Client: The target is a DUF6985 domain-containing protein from Eubacteriales, possibly just one domain of it. What is its site like?

Target sequence: MLEAWNSGEELTIQVFGKETEVSVFSVGDNCFDENGDYREEGFPLNREELDCLNWFLEHAVISDYRKEIADYCNEMYAGTGRLPVAESDLEQEIQITGIAVNISEVTQSGDGSLVYPEISFMGECECDPEHGICIGFRDQKFLGIHAQDWTL

Starting minibinder, 87 residues: GLSEKEKKEYRRQLMMIIFPFAKLAAKIITKENVKDYKKSLDYLVKEFNKYKDVIKQVSPYLVKKIEEIIAEAQEDLKKAQEEIAKQ

Computed backbone of the complex, before any changes:
């Protein structure tokens, strides 16, 4: 459980039973100060962000979602001639490199078709090396999987 | 390609600067916030341009996506400024 955290610091987590170093960033409303200016590097997460992050670090085990991750990869591979990726082989398909904490008044895309995650595990994937992968959670629940541009 | 250090710096800059930019661009522009909105937009455009070549080496798609967001935000700001000027 983290008592304090500065945006951009590295944390070691378990992904598929492997110690994985990730960078943890605040990207929601707290990344701007009271004047609307972007905060300088290393700014502290606020209490709400820390509470959200700590819950997901303790409870959101990426390995519990191997089926969903494999389905995402295999949907990208559909029609390419590539054999489906087995759930047991995902360590070779994706590499998680970051966690984004997004506590924000803006919770949906402009047309309402996408709900934005509060916690995003972000990384690279072999099935879509240009757009990567983002595994998102909101309200302590798995939300889904999209490319890294989910919240753009 | 990028080295592993360069990829880590790219992801850091993407998280610290560029993704919050999309959140700014989605805000409703008002007479009370228009100057702060412009200042934040100008800052994010400056930071994007500073890192654009690095981002492009990883994802030309993200560069194009961010450029579209910037264009929309600049157009929204222009419309808001014109509407405020009519009052």
């Amino acid at each position: 459980m983290l008592e304090a955290w500065n945006s951009g610091e590295e944390l070691t987590i378990q992904v598929f039973g492997k110690e994985t170093e990730v960078s943890v960033f605040s990207v929601g409303d707290n990344c701007f100060d009271e004047n609307g200016d972007y905060r300088e590097e290393g700014f502290p997460l606020n209490r709400e962000e820390l509470d959200c992050l700590n819950w997901f670090l303790e409870h959101a085990v990426i390995s519990d979602y191997r089926k969903e991750i494999a389905d995402y990869c295999n949907e990208m591979y559909a029609g390419t001639g590539r054999l489906p990726v087995a759930e047991s082989d995902l360590e070779q398909e994706i590499q998680i490199t970051g966690i984004a904490v997004n506590i924000s008044e803006v919770t949906q895309s402009g047309d309402g078709s996408l709900v934005y995650p509060e916690i995003s595990f972000m990384g690279e994937c072999e099935c879509d090396p240009e757009h990567g992968i983002c595994i998102g959670f909101r309200d302590q629940k798995f939300l889904g999987i999209h490319a890294q541009d989910w919240t753009l | 390609g990028l080295s592993e250090k360069e990829k880590k710096e790219y992801r850091r800059q993407l998280m610290m600067i560029i993704f919050p930019f999309a959140k700014l661009a989605a805000k409703i522009i008002t007479k009370e916030n228009v100057k702060d909105y412009k200042k934040s937009l100008d800052y994010l455009v400056k930071e994007f341009n500073k890192y654009k070549d690095v981002i492009k080496q990883v994802s030309p798609y993200l560069v194009k996506k961010i450029e579209e967001i910037i264009a929309e935000a600049q157009e929204d700001l222009k419309k808001a400024q014109e509407e405020i000027a009519k009052q």

Consultant: The site combines hydrophobic target residues, including Phe25, Tyr38, Met122 and Leu152, with acidic ones such as Asp37, Glu124 and Asp149. Three binder helices face it. Every structure and binding outcome here is inferred by computation, not measured. Each variant is compared with the parent, the best design so far.

Client: What comes of valine in place of the binder's Met15 and tyrosine in place of Lys39?

Consultant: The variant is a poorer predicted binder. In the parent, Met15 on helix 1 rests against target Phe25 and Met122, while Lys39 on helix 2 pairs with target Asp37. The variant has no reliable pose, so losing either contact is only a possible cause.

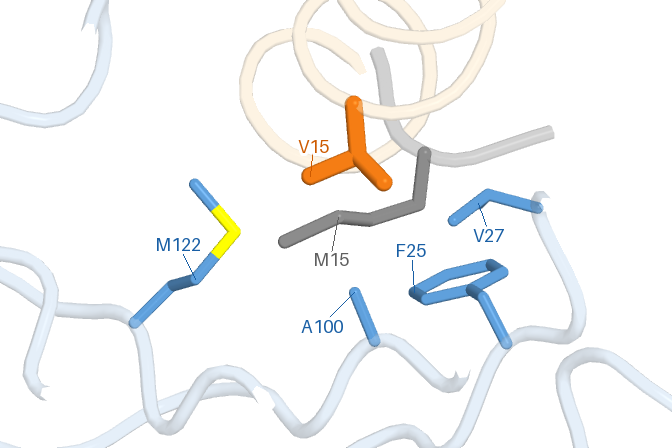
Valine (orange) in place of Met15 (gray), with target Phe25 and Met122 (blue). Throughout, dashed lines are the polar contacts of just the one model drawn; the discussion ignores those that don't recur across predictions.

Client: And valine in place of Leu24, lysine in place of Pro60 and arginine in place of Lys65?

Consultant: It performs about the same in silico, so the parent stays. Of the three, only Lys65 on helix 3 has a substantial contact, with target Leu152. Where the replacements sit is uncertain.

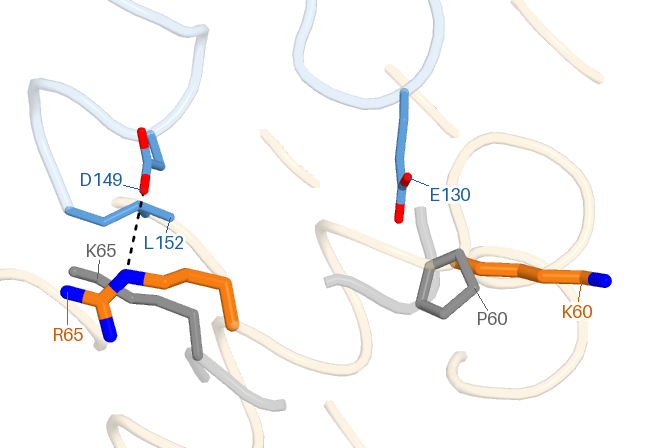
Arginine in place of Lys65 and lysine in place of Pro60, with target Glu130, Asp149 and Leu152.

Client: Glycine in place of Arg12, with glutamate in place of Ile69?

Consultant: That underperforms in silico. Arg12 hydrogen-bonds to the target's Gly8 backbone, lies against its Phe25 and pairs with its Glu41; Ile69 meets target Leu152. No dependable pose emerges, but glycine removes a side chain and glutamate brings charge to a hydrophobic contact.

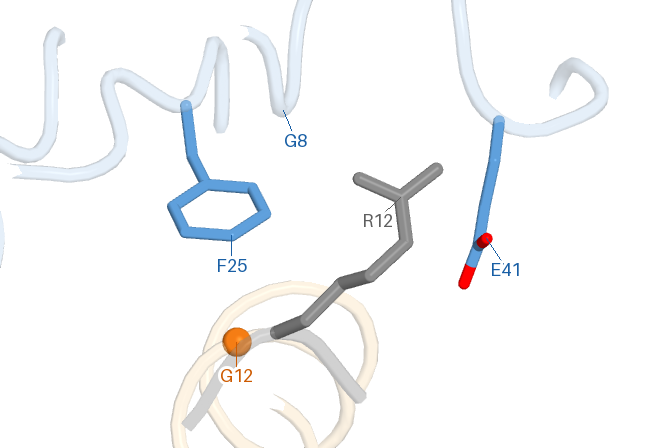
Glycine in place of Arg12, with target Gly8, Phe25 and Glu41.

Client: Serine in place of Ala26, and glutamine in place of both Lys39 and Tyr43?

Consultant: Binding is less likely, by the model. The original residues meet target Val106, Asp37 and Tyr38, respectively. Losing a charge or an aromatic ring may matter, though the new arrangement is unresolved.

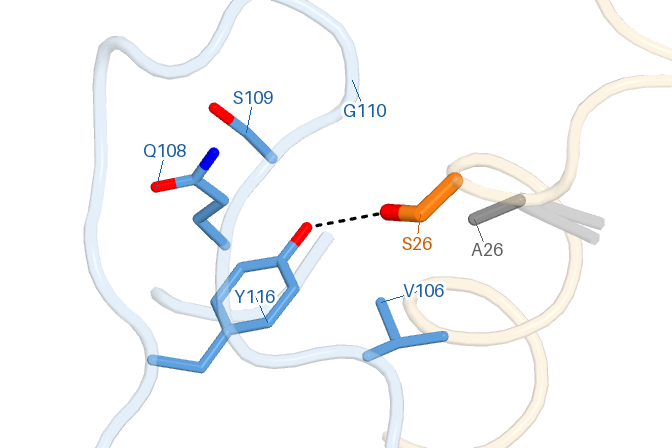
Serine in place of Ala26, with target Val106 and Tyr116.

Client: What about proline in place of Arg12, phenylalanine in place of Lys39 and tyrosine in place of Ser59?

Consultant: They make a poorer predicted binder, with no clear placement. Two salt-bridging side chains go, along with the loop serine that bonds to the target's Glu130 backbone. Proline could also distort helix 1.

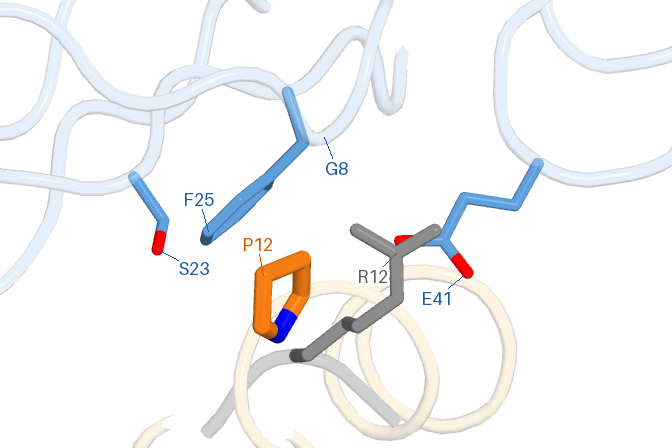
Proline in place of Arg12, with target Gly8, Phe25 and Glu41.

Client: Glutamine in place of Arg12 and glutamate in place of Ser59?

Consultant: This pair underperforms in silico. Glutamine suits a helix, so the trouble may be losing arginine's reach and charge, or serine's hydrogen bond. Without a trustworthy pose, that stays open.

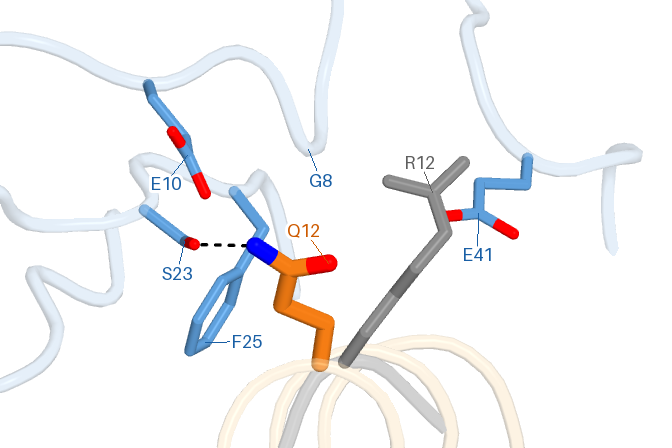
Glutamine in place of Arg12, with target Gly8, Phe25 and Glu41.

Client: Valine in place of Met16 and histidine in place of Pro60?

Consultant: By the model, it is less likely to bind. Met16 lies against target Phe25, whereas Pro60 only grazes target Glu130. Short, branched valine may fill methionine's space poorly, but its contacts cannot be assigned.

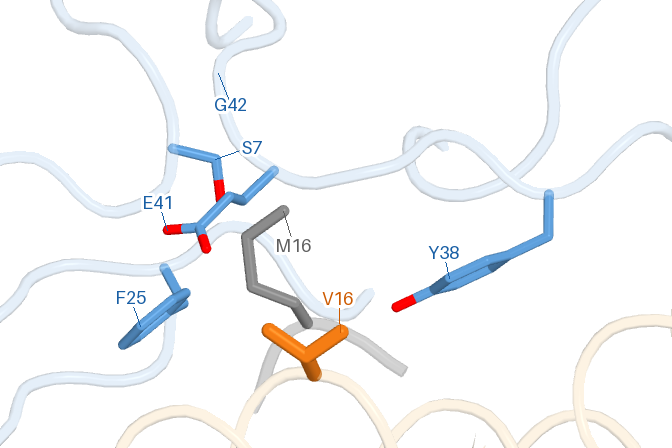
Valine in place of Met16, with target Phe25 and Tyr38.

Client: How about aspartate in place of Lys7, leucine in place of Lys8 and tyrosine in place of Arg11?

Consultant: It is a comparable predicted binder, and is not kept. Lys7 hardly engages the target, but Lys8 gives up salt bridges to target Glu10 and Glu21, and Arg11 its bridge to target Glu124. The binder shifts, bringing its Phe19 onto target Phe25 and its Leu44 onto target Phe32, which may compensate.

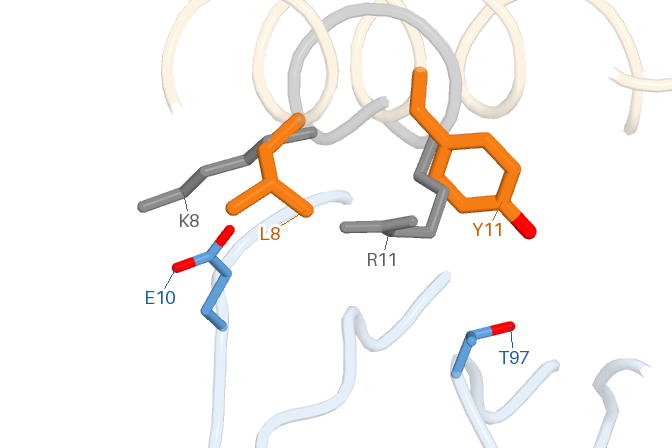
Tyrosine in place of Arg11 and leucine in place of Lys8, with target Glu10 and Thr97, the parent overlaid on the new pose.

Client: Isoleucine in place of both Met16 and Lys23, with leucine in place of Ala22?

Consultant: The combination underperforms in silico. Met16 contacts target Phe25, Ala22 sits against target Leu152, and Lys23 only skims the surface. Branching or added bulk might spoil the fit of helix 1, though no firm pose supports this.

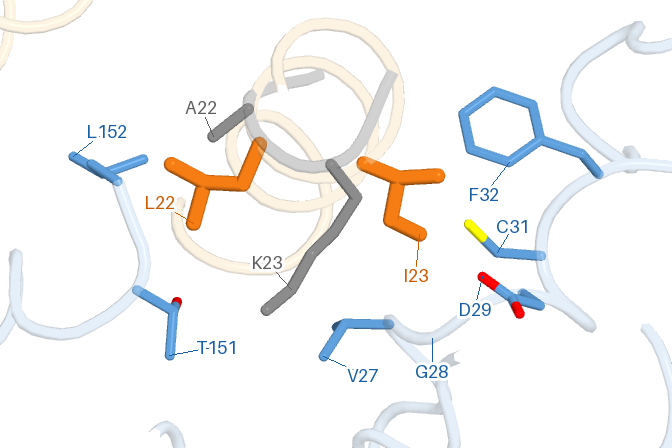
Isoleucine in place of Lys23 and leucine in place of Ala22, overlaid on the parent's pose, with target Asp29, Phe32 and Leu152.

Client: Lysine in place of Arg11 and serine in place of Asp36?

Consultant: This is a far better predicted binder and becomes the parent. Lys11 keeps the salt bridge to target Glu124 without arginine's packing against target Thr97. On helix 2, Asp36 only brushes target Asn35, whereas Ser36 hydrogen-bonds to that residue's backbone and nestles against target Gly36. A small, neutral donor plausibly suits this acidic loop, though the two changes are not tested separately. Elsewhere, binder Phe19 gains target Phe25, and binder Arg12 trades target Glu41 for Ser23.

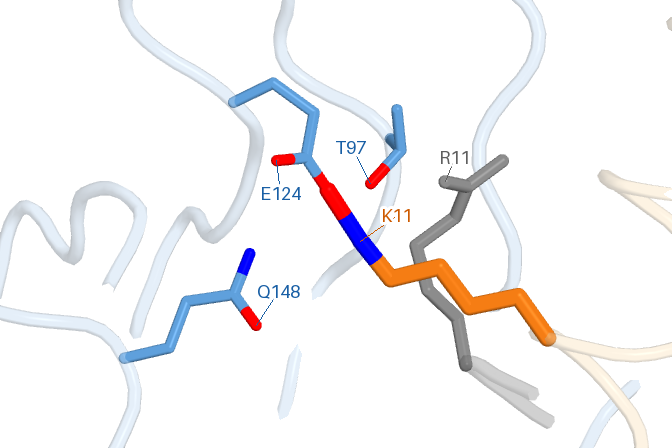
Lysine in place of Arg11, with target Thr97, Glu124 and Gln148.

Client: On that parent, what about tryptophan in place of Phe19 and threonine in place of Lys27?

Consultant: The result is far less likely to bind, by the model. Phe19 on helix 1 occupies a largely hydrophobic patch of target Phe25, Val27, Ala100, Met122, Thr151 and Leu152. Tryptophan reaches target Pro117 but leaves Phe25 and Leu152 as the binder moves, suggesting it is too bulky. Thr27 also lacks the loop lysine's contact with target Phe32.

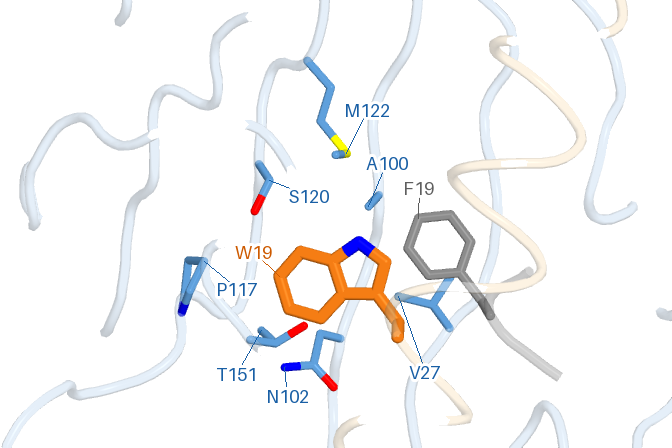
Tryptophan in place of Phe19, with target Val27, Pro117 and Met122.

Client: Valine in place of Lys23 and methionine in place of Ser36?

Consultant: It underperforms by a wide margin in silico. In this parent, Lys23 lies along target Gly28, Asp29 and Phe32; valine reaches the target's Val27 and Cys31 but misses Phe32. Met36 still touches the target loop but lacks serine's hydrogen bond. Either loss could contribute.

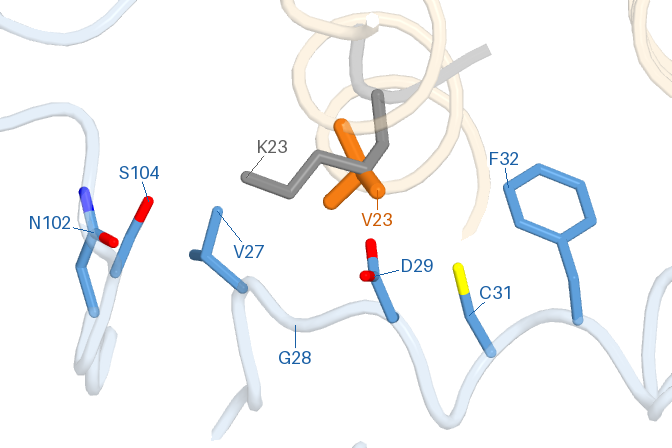
Valine in place of Lys23, with target Val27, Asp29, Cys31 and Phe32.

Client: Asparagine in place of Lys8, methionine in place of Phe19 and isoleucine in place of Lys23?

Consultant: That gives a far poorer predicted binder. Asn8 lacks the salt bridge to target Glu21, Met19 retains only Val27 and Met122 of the target's patch, and Ile23 makes just glancing contact. Helix 1 seems to loosen along its length.

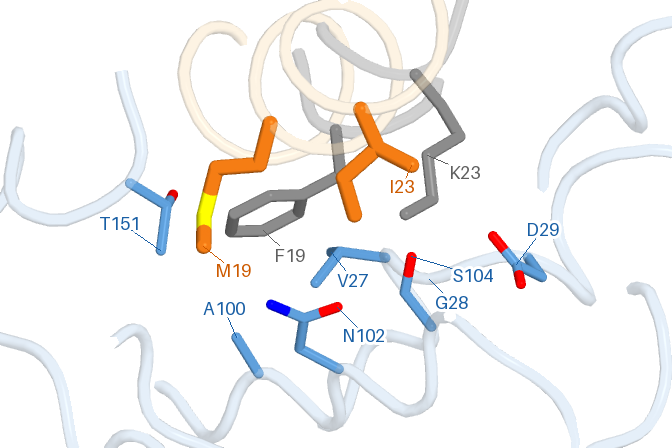
Methionine in place of Phe19 and isoleucine in place of Lys23, with target Val27, Asp29 and Ala100.

Client: Valine in place of Met15, tyrosine in place of Ser36 and serine in place of Tyr61?

Consultant: By the model, binding becomes much less likely. Tyr61 on helix 3 rests on target Glu130 and His131 and hydrogen-bonds to target Asp149, a span serine probably cannot cover. The contacts of Met15 and Ser36 are also at risk, and the variant cannot be placed reliably.

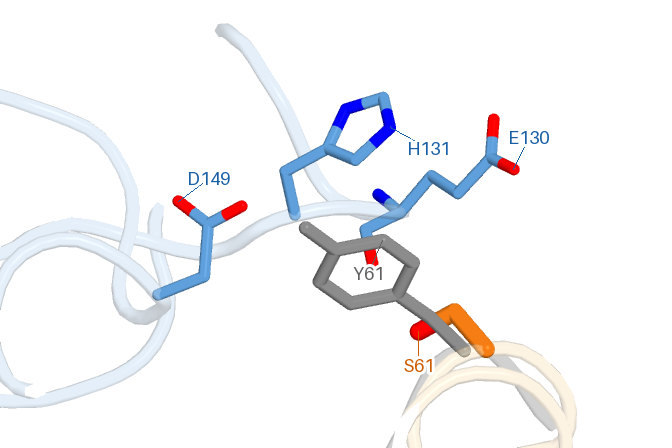
Serine in place of Tyr61, overlaid on the parent's pose, with target Glu130, His131 and Asp149.

Client: Arginine in place of Ser36 and histidine in place of Tyr43?

Consultant: In silico, this greatly underperforms. His43 still meets target Tyr38 and hydrogen-bonds to target Glu40. However, Arg36 lacks the bond to the target's Asn35 backbone, and binder Ser40 loses its bond to the target's Tyr38 backbone. Those bonds may help seat helix 2.

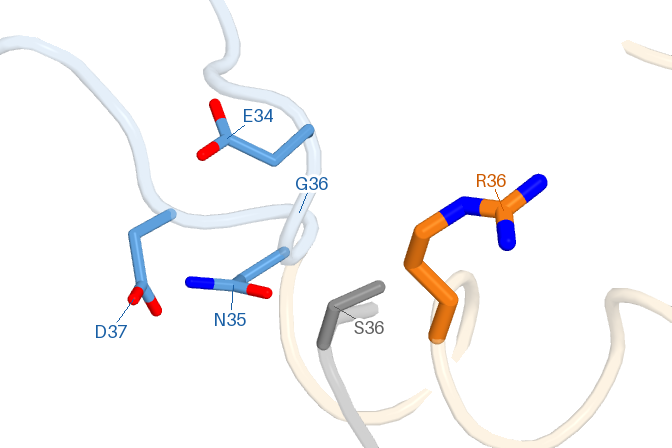
Arginine in place of Ser36, with target Asn35, Gly36 and Asp37.

Client: Methionine in place of Lys23, serine in place of Lys27 and glutamine in place of Tyr61?

Consultant: It is a much poorer predicted binder, with an uncertain pose. Both lysines lean on target Phe32 in the parent, so replacing them along with the Tyr61 ring may weaken two separate parts of the interface.

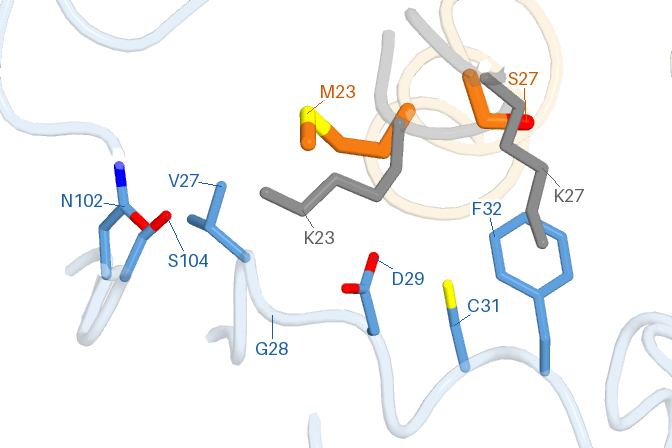
Methionine in place of Lys23 and serine in place of Lys27, overlaid on the parent's pose, with target Asp29 and Phe32.

Client: Glutamine in place of Met16, isoleucine in place of Phe19 and asparagine in place of Lys65?

Consultant: The model finds it far less likely to bind. Met16 and Phe19 both cover target Phe25, while Lys65 pairs with target Asp149. The new contacts are unknown, but reduced hydrophobic cover and a lost charge are plausible causes.

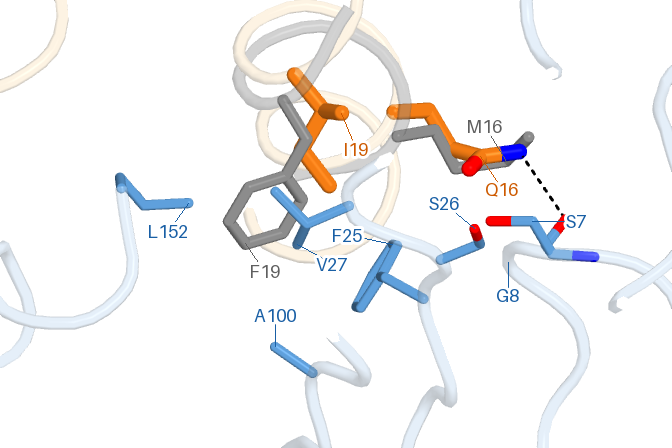
Isoleucine in place of Phe19 and glutamine in place of Met16, with target Gly8, Phe25 and Leu152.

Client: Tyrosine in place of both Ile18 and Lys23, with aspartate in place of Tyr61?

Consultant: This set underperforms heavily in silico and yields no convincing pose. Ile18 touches target Leu152, and rings there and at position 23 might crowd the interface. Aspartate could also be repelled by target Glu130 and Asp149.

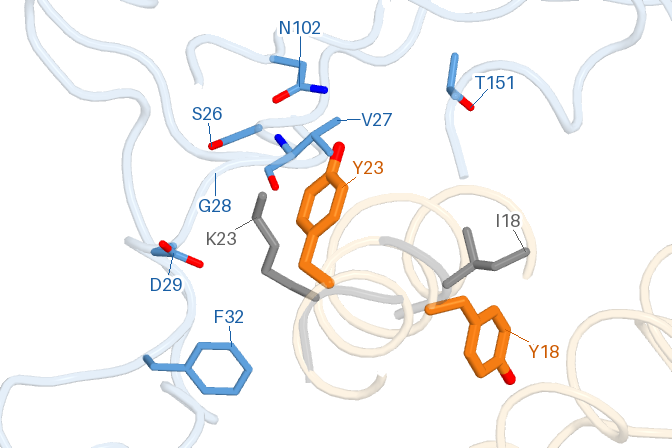
Tyrosine in place of Lys23 and Ile18, overlaid on the parent's pose, with target Asp29, Phe32 and Thr151.

Client: Leucine in place of Phe21, arginine in place of Lys23 and lysine in place of Ala26?

Consultant: It outperforms the parent in silico, and all three changes are kept. Arg23 preserves lysine's packing and adds a salt bridge to target Asp29. Where Ala26 has no stable contact, Lys26 lies against target Tyr116 and hydrogen-bonds to both it and the target's Leu152 backbone. These polar links may explain the gain, although position 21, with no lasting target contact before or after, could act indirectly.

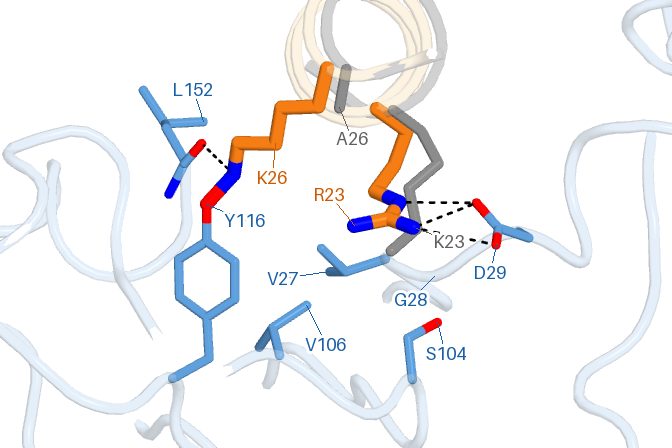
Arginine in place of Lys23 and lysine in place of Ala26, with target Asp29, Tyr116 and Leu152.

Client: Which design ranks highest overall?

Consultant: That one, a far better predicted binder than the start. It carries Lys11, Leu21, Arg23, Lys26 and Ser36.

Its sequence: GLSEKEKKEYKRQLMMIIFPLARLAKKIITKENVKSYKKSLDYLVKEFNKYKDVIKQVSPYLVKKIEEIIAEAQEDLKKAQEEIAKQ

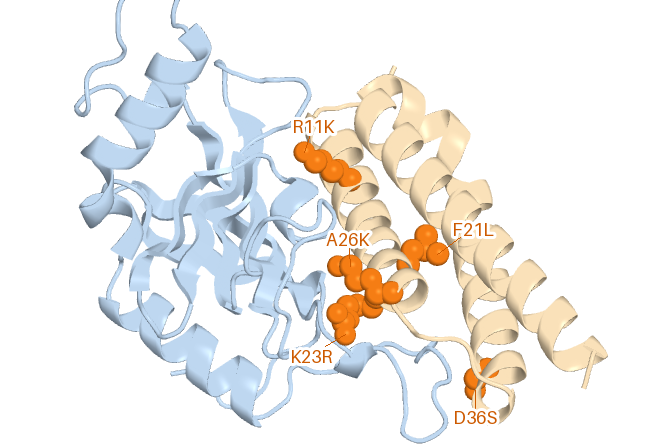
The final complex, target pale blue and binder pale orange, with side chains that differ from the start as orange spheres.

Client: So what does this target want from a binder?

Consultant: The predictions favor a hydrophobic center on helix 1, with Met15, Met16 and Phe19 covering the target's patch around Phe25 and Met122. Around it they favor long, positive side chains: Lys11 for target Glu124, Arg12 for the target's Gly8 backbone, Arg23 for target Asp29, Lys26 for target Tyr116 and Lys27 against target Phe32. On helix 2, small Ser36 and Ser40 bond to the target's loop backbone while Tyr43 meets its Tyr38. On helix 3, Tyr61 offers a ring for target His131 and a hydrogen bond for target Asp149.

They disfavor variants that replace Arg12, Phe19 or Tyr61, put bulk at position 36, or carry valine at 15 or 16 or an uncharged side chain at 23. Because every variant combines changes, each of these preferences remains an inference.